Side-chain swaps in a nanobody against an aldehyde-activating protein

The target was the aldehyde-activating protein from a Rhodospirillaceae bacterium.

Target sequence: MSPPSKGETMLTGKCHCGQVWYEIAGPVRQVVECHCESCRRLTGSVWHAIGARLVDATITDDKKALTWYRSSEKVERGFCGYCGSTMFFRRDGADSITITAGSLDQPTGLHLMMRIFTEEAADYAADSSGDSVPGYKGYPDMRMFAIPEE

Starting nanobody, numbered sequentially along the chain: QVQLQESGGGLVQAGSSLRLACAATGSIFRIYAMGWYRQAPGKQRGMVAIITIDGRTEYADSVKGRFTISRDNAKNTVYLQMNSLKPEDTATYYCHAIASETKYSFDGLEEYWGQGTQVTVSS

Nothing was measured experimentally; all structures and binding effects are computational predictions.

1. Arg56→Lys/Ser105→Ile ranked lower than the starting nanobody, which remained the parent sequence. In CDR2, Lys56 preserved arginine's contacts with target Gly135 and Tyr136. In CDR3, Ile105 still touched target Phe117 but gave up serine's contact with Cys36 and hydrogen bond to Glu120. A branched side chain may have fitted poorly there, though neither swap was tested alone.

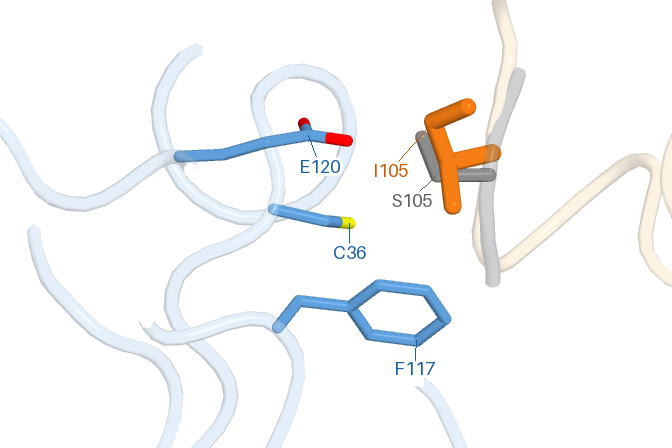
Ser105→Ile, with the old side chain gray, the new one orange, and target Cys36, Phe117 and Glu120 blue. Here and below, any dashes link polar atoms that lie close in one sampled model; the text counts only contacts that most of the models share.

2. Arg30→Tyr/Asp54→Tyr/Ser105→Ile was computed to be strongly unfavorable. In the parent sequence, CDR1 Arg30 formed a salt bridge with target Glu119, and CDR2 Asp54 lay against target Lys137. The tyrosines removed both complementary charges, but the candidate could not be placed reliably on the target, leaving the cause unresolved.

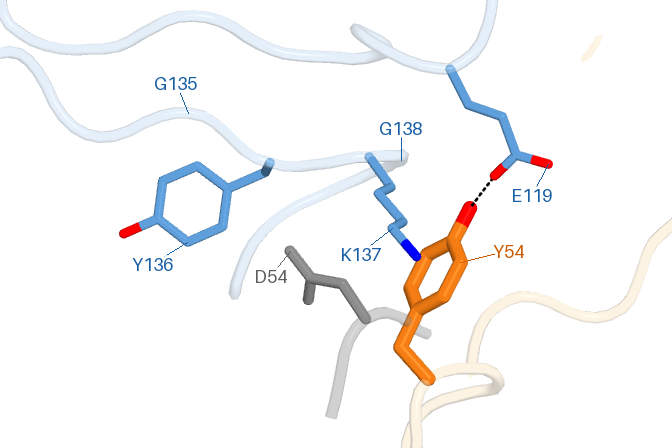
Asp54→Tyr beside target Tyr136, Lys137 and Gly138.

3. For Phe106→Val/Asp107→Gln, predicted affinity was much lower. CDR3 Phe106 had occupied a largely hydrophobic pocket formed by target Cys34, Trp47, Phe89, Ile116, Phe117 and Tyr139; of these, valine reached only Cys34 and Phe117. Gln107 replaced aspartate's salt bridge to target Arg77 with a hydrogen bond. The underfilled pocket and the missing charge were both plausible causes.

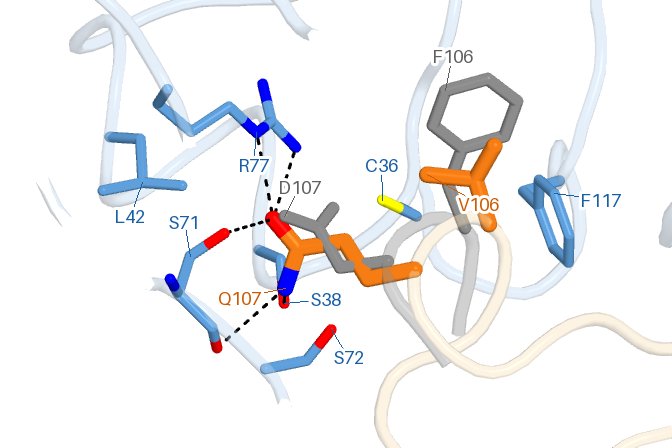
Phe106→Val/Asp107→Gln with target Cys36, Ser71, Arg77 and Phe117.

4. Asp107→Glu/Gly108→Ala was predicted to be harmful. Glu107 kept the salt bridge to target Arg77 and touched more of its surroundings, while Ala108 only grazed target Arg91. Nearby, binder Tyr104 and Ser105 lost contacts with target Ser38 and Cys36, respectively. The longer acid or the loss of glycine's flexibility may have disturbed the loop.

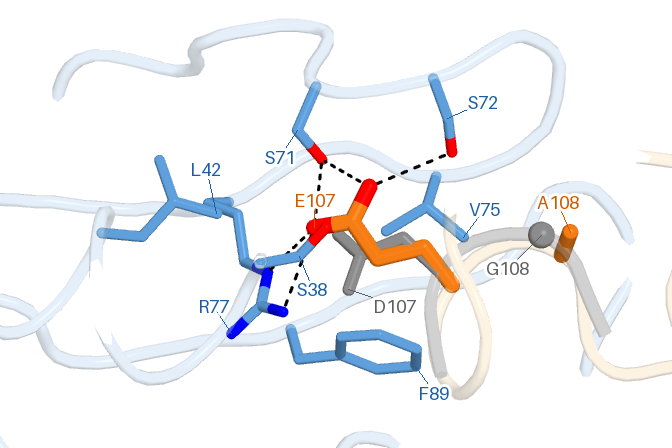
Asp107→Glu/Gly108→Ala near target Ser38, Ser71, Ser72 and Arg77.

5. Ile50→His/Tyr104→Lys/Leu109→Glu ranked below the parent sequence. CDR2 His50 still touched target Asp141, and Lys104 added contacts with target Ser71 and Ser72. In CDR3, Glu109 gained a salt bridge to target Arg91 but lost leucine's contact with Phe117. Placing a charge against an aromatic surface may have cost more than the new pairing returned.

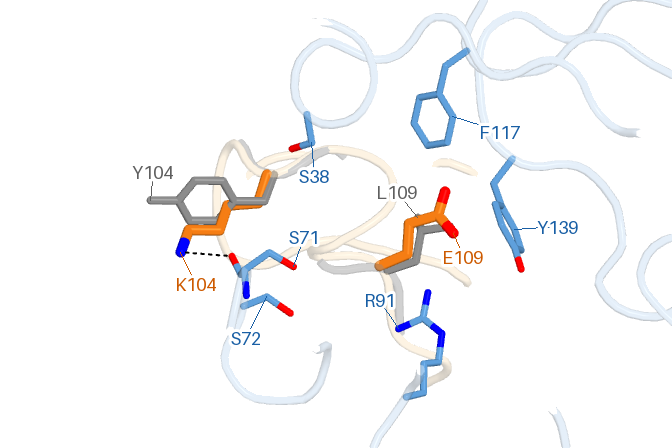
Leu109→Glu/Tyr104→Lys with target Ser71, Arg91, Phe117 and Tyr139.

6. Tyr32→Phe/Ile53→Leu was predicted to be harmless, but brought no clear gain and was not kept. CDR1 Phe32 met target Phe117, Gly138 and Tyr139 just as tyrosine had, suggesting that the hydroxyl was dispensable. CDR2 position 53 stayed peripheral. Binder Tyr104 lost its backbone hydrogen bond to target Ser38 without an evident penalty.

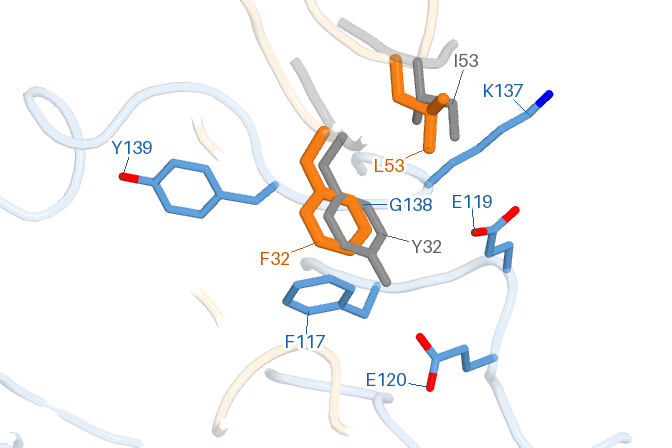
Tyr32→Phe/Ile53→Leu beside target Phe117, Lys137, Gly138 and Tyr139.

7. Predicted affinity was lower with Tyr32→Val/Arg56→Val. Val32 retained target Phe117 and Tyr139 but no longer reached Gly138, and Val56 had no persistent partner. Binder Met47 and Ile98 also lost contacts with target Arg143 and Asp141, respectively. An aromatic ring at position 32 probably covered this surface better, although the two effects could not be separated.

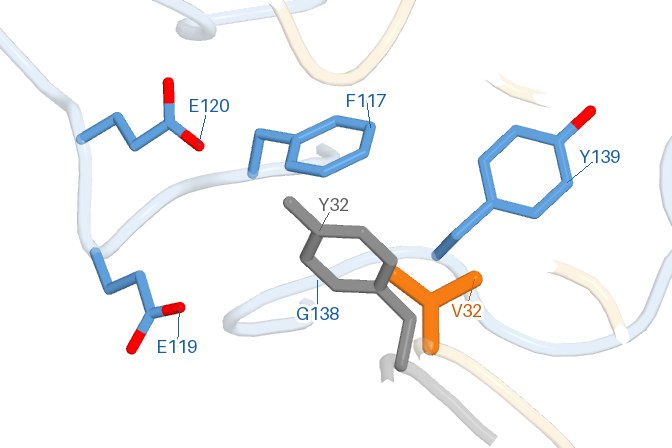
Tyr32→Val with target Phe117, Gly138 and Tyr139.

8. Arg56→Asn/Phe106→Ile/Leu109→Gly ranked far lower. The nanobody shifted on the target, and neither Asn56 nor Ile106 held a lasting contact. Gly109 preserved the backbone hydrogen bond to target Arg91 but had no side chain to lay against Phe117 and Tyr139. Removing so much hydrophobic surface from CDR3 probably unseated the loop.

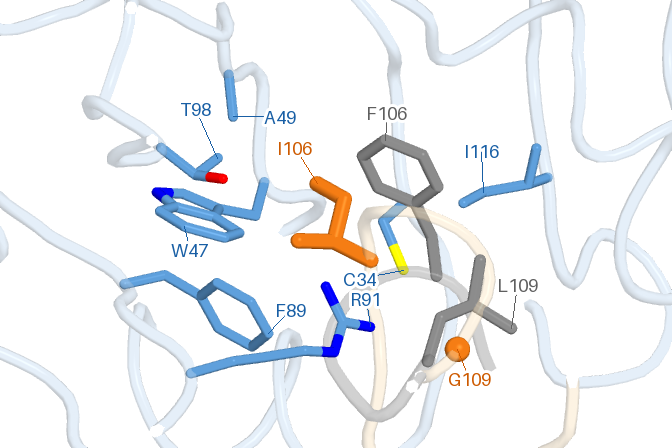
Phe106→Ile/Leu109→Gly in overlaid models, with target Cys34, Trp47, Phe89 and Arg91.

9. Ser105→Pro/Gly108→Phe was computed to be unfavorable. Pro105 stayed against target Cys36 and Phe117 without serine's hydrogen bond to Glu120, while Phe108 rested on target Ser72, which glycine had only brushed. Both swaps restricted backbone freedom, so strain in CDR3 may have outweighed the added contact.

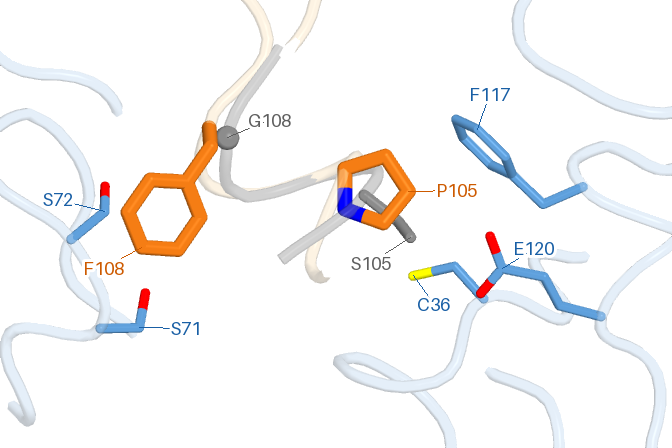
Ser105→Pro/Gly108→Phe near target Cys36, Ser72, Phe117 and Glu120.

10. Tyr104→Ala/Asp107→Pro was predicted to be very harmful. No dependable model of the complex emerged. Asp107 had formed a salt bridge to target Arg77 and hydrogen bonds to Ser71 and Ser72. Proline has neither a carboxylate nor a backbone NH, making it a likely, though unisolated, cause.

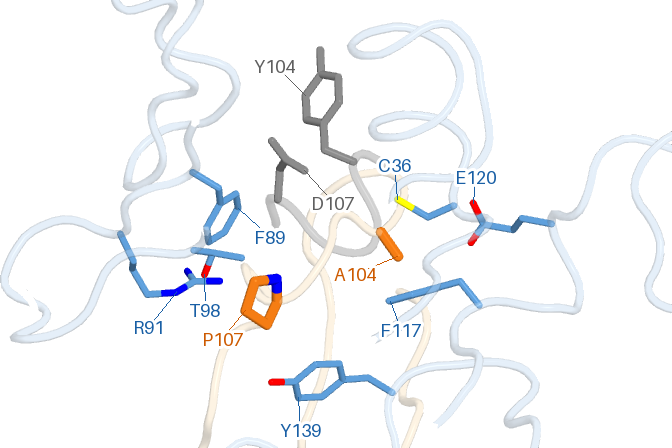
Asp107→Pro/Tyr104→Ala overlaid on the parent's pose, with target Phe89, Arg91 and Phe117.

11. With Tyr104→Phe/Glu111→Met, predicted affinity was essentially unchanged, and the parent sequence was retained. Phe104 kept the backbone hydrogen bond to target Ser38, which needs no side-chain hydroxyl. CDR3 Met111 touched target Met142 as glutamate had, suggesting that this contact did not depend on charge.

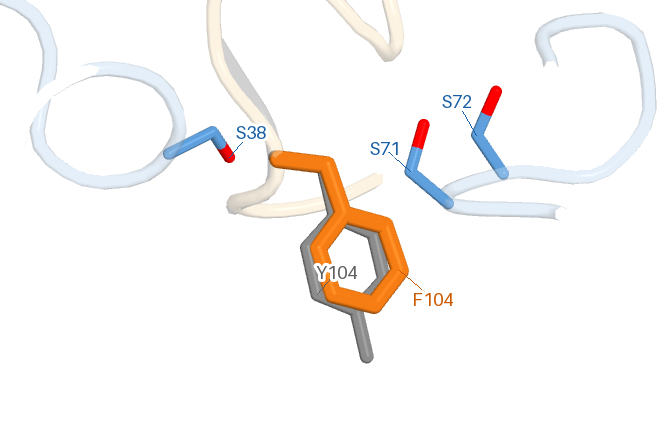
Tyr104→Phe beside target Ser38, Ser71 and Ser72.

12. The candidate Phe106→Val/Asp107→Tyr/Glu110→Tyr ranked far below the parent sequence. Its placement was too uncertain to assign contacts. The swaps removed the ring that had filled the hydrophobic pocket, along with the CDR3 acids that had paired with target Arg77 and Lys74. Any of these losses could have contributed.

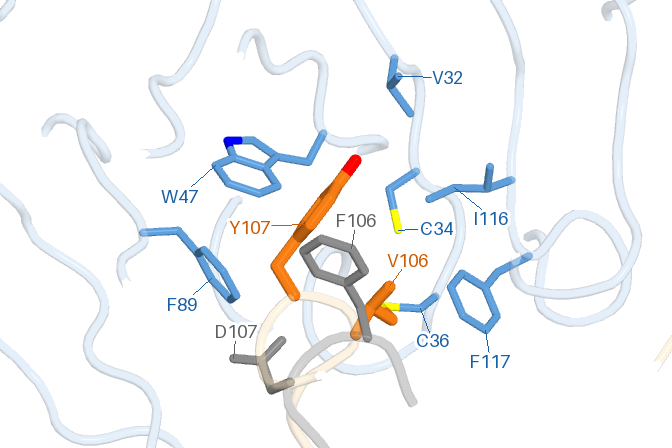
Phe106→Val/Asp107→Tyr with target Cys34, Trp47, Phe89 and Phe117.

13. Glu58→Asp/Leu109→Ile was computed to be favorable and became the parent sequence. CDR2 Asp58 kept the salt bridge to target Arg143 and remained near the like-charged Asp141. Ile109 preserved the backbone hydrogen bond to target Arg91 and the contacts with Phe117 and Tyr139. Both swaps altered shape while conserving chemistry, and the unchanged contacts did not explain the gain.

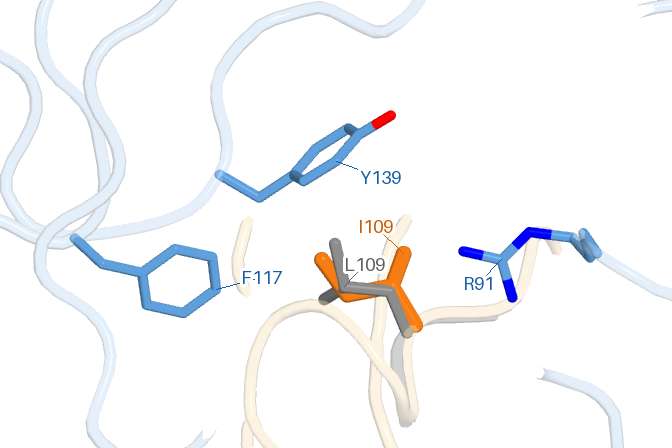
Leu109→Ile near target Arg91, Phe117 and Tyr139.

14. Thr52→Ser/Arg56→Gln/Asp107→Phe gave much lower predicted affinity than the new parent sequence. The candidate had no trustworthy bound arrangement. CDR2 Thr52 had only skimmed the target and Arg56 had met target Gly135 and Tyr136, whereas Asp107 had anchored a polar network. A phenyl ring could not replace its bonds to target Ser71 and Arg77, which probably contributed.

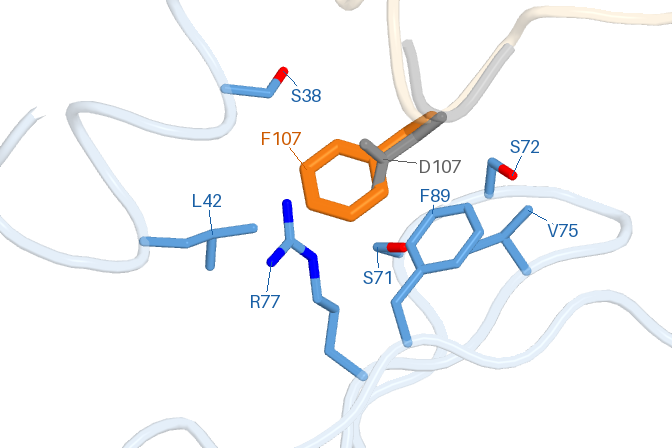
Asp107→Phe with target Ser71, Ser72, Val75 and Arg77.

15. Tyr104→Ile/Asp107→Asn was computed to be highly unfavorable. Ile104 kept the backbone bond to target Ser38 and added contact with Ser72. Asn107 hydrogen-bonded to target Ser38, Ser71, Ser72 and Arg77 but could not form the salt bridge. Because asparagine is nearly aspartate's size, this pointed to a need for negative charge, although an effect of Ile104 was not excluded.

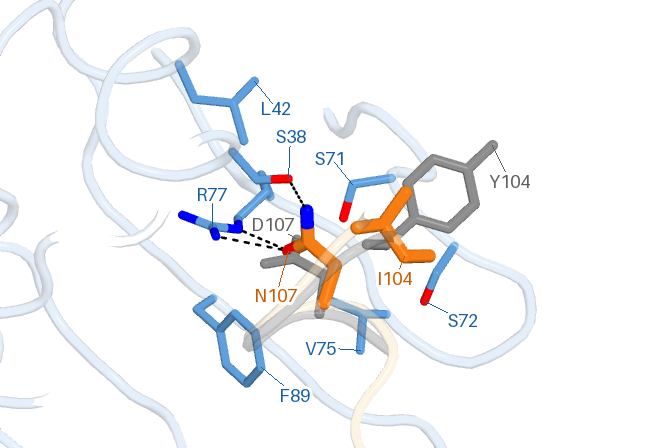
Asp107→Asn/Tyr104→Ile beside target Ser38, Ser71, Ser72 and Arg77.

16. Ser105→Leu/Glu111→Trp ranked lower. Leu105 spread across target Cys36, Glu37, Phe117 and Glu120, and Trp111 reached target Arg91 as well as Met142. The broader contact placed nonpolar bulk beside charged groups, which may have hindered their hydration. Leucine thus joined isoleucine and proline at position 105 in appearing only in lower-ranked candidates.

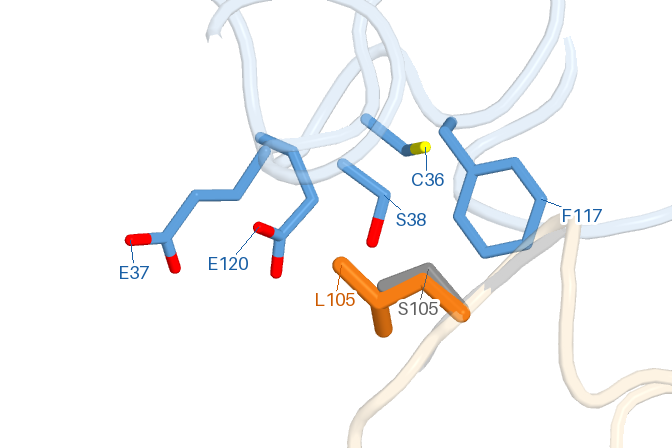
Ser105→Leu with target Cys36, Glu37, Phe117 and Glu120.

17. Thr52→Asn/Ser105→Gly was predicted to be helpful, and both swaps were carried forward. Asn52 lightly touched target Tyr136 and Pro140, and binder Asp58 no longer sat close to target Asp141. Gly105 gave up the hydrogen bond to target Glu120 and only grazed Cys36, Ser38 and Phe117. That bond was evidently dispensable; a smaller, more flexible residue may have let CDR3 settle, though reduced charge repulsion could also have helped.

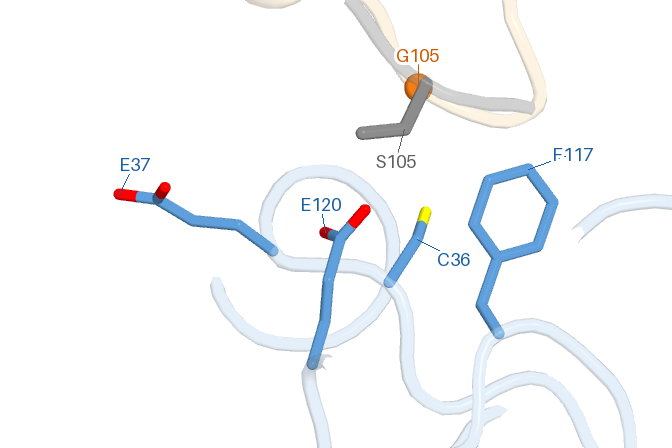
Ser105→Gly near target Cys36, Glu37, Phe117 and Glu120.

18. Ile31→Val/Ile53→Leu/Arg56→Ser ranked higher than the updated parent sequence and replaced it. CDR1 position 31 had no stable target contact before or after. Leu53 eased away from target Lys137, and Ser56 lost arginine's backbone partner, target Gly135, and most of its contact with Tyr136. Meanwhile, binder Ala33 met target Pro140, and Asn52 gained a hydrogen bond to the backbone of target Asp141. Closer seating there may have outweighed the losses, but no single swap could be credited.

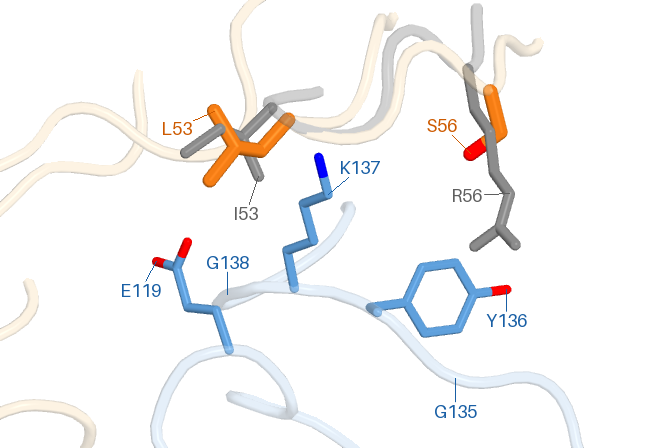
Ile53→Leu/Arg56→Ser with target Gly135, Tyr136 and Lys137.

The best design was candidate 18, carrying Ile31→Val/Thr52→Asn/Ile53→Leu/Arg56→Ser/Glu58→Asp/Ser105→Gly/Leu109→Ile. It ranked far higher than the starting nanobody, and its interface was predicted with confidence.

Final sequence: QVQLQESGGGLVQAGSSLRLACAATGSIFRVYAMGWYRQAPGKQRGMVAIINLDGSTDYADSVKGRFTISRDNAKNTVYLQMNSLKPEDTATYYCHAIASETKYGFDGIEEYWGQGTQVTVSS

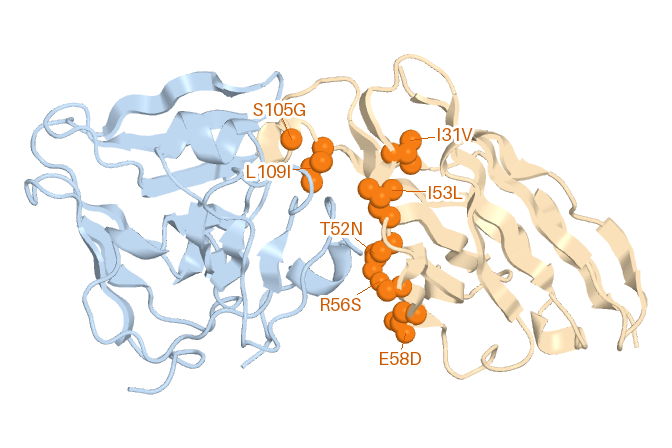
The whole final complex, with the target pale blue, the binder pale orange and side chains that differ from the start as orange spheres.

The predictions favored a binder anchored through CDR3, with an aromatic Phe106 in the pocket around target Trp47, Phe89 and Phe117, and a short, negatively charged Asp107 against target Arg77 and Ser71. Every candidate that changed either ranked lower, though always alongside other swaps. Around this pair, they favored small residues at binder positions 105 and 108, both glycine in the best design, and an aliphatic side chain at 109 against target Tyr139.

Elsewhere, the predictions favored an aromatic ring at binder position 32 and a CDR2 with Asn52 beside target Pro140 and Asp141; a long, basic residue at 56 was unnecessary. The best model retained salt bridges from binder Arg30, Asp58 and Glu110 to target Glu119, Arg143 and Lys74, respectively, although their separate value was untested. The predictions argued against shrinking binder Phe106, neutralizing or lengthening Asp107, adding bulk or rigidity at 105 and 108, and placing an acid or glycine at 109, even where such swaps created new contacts.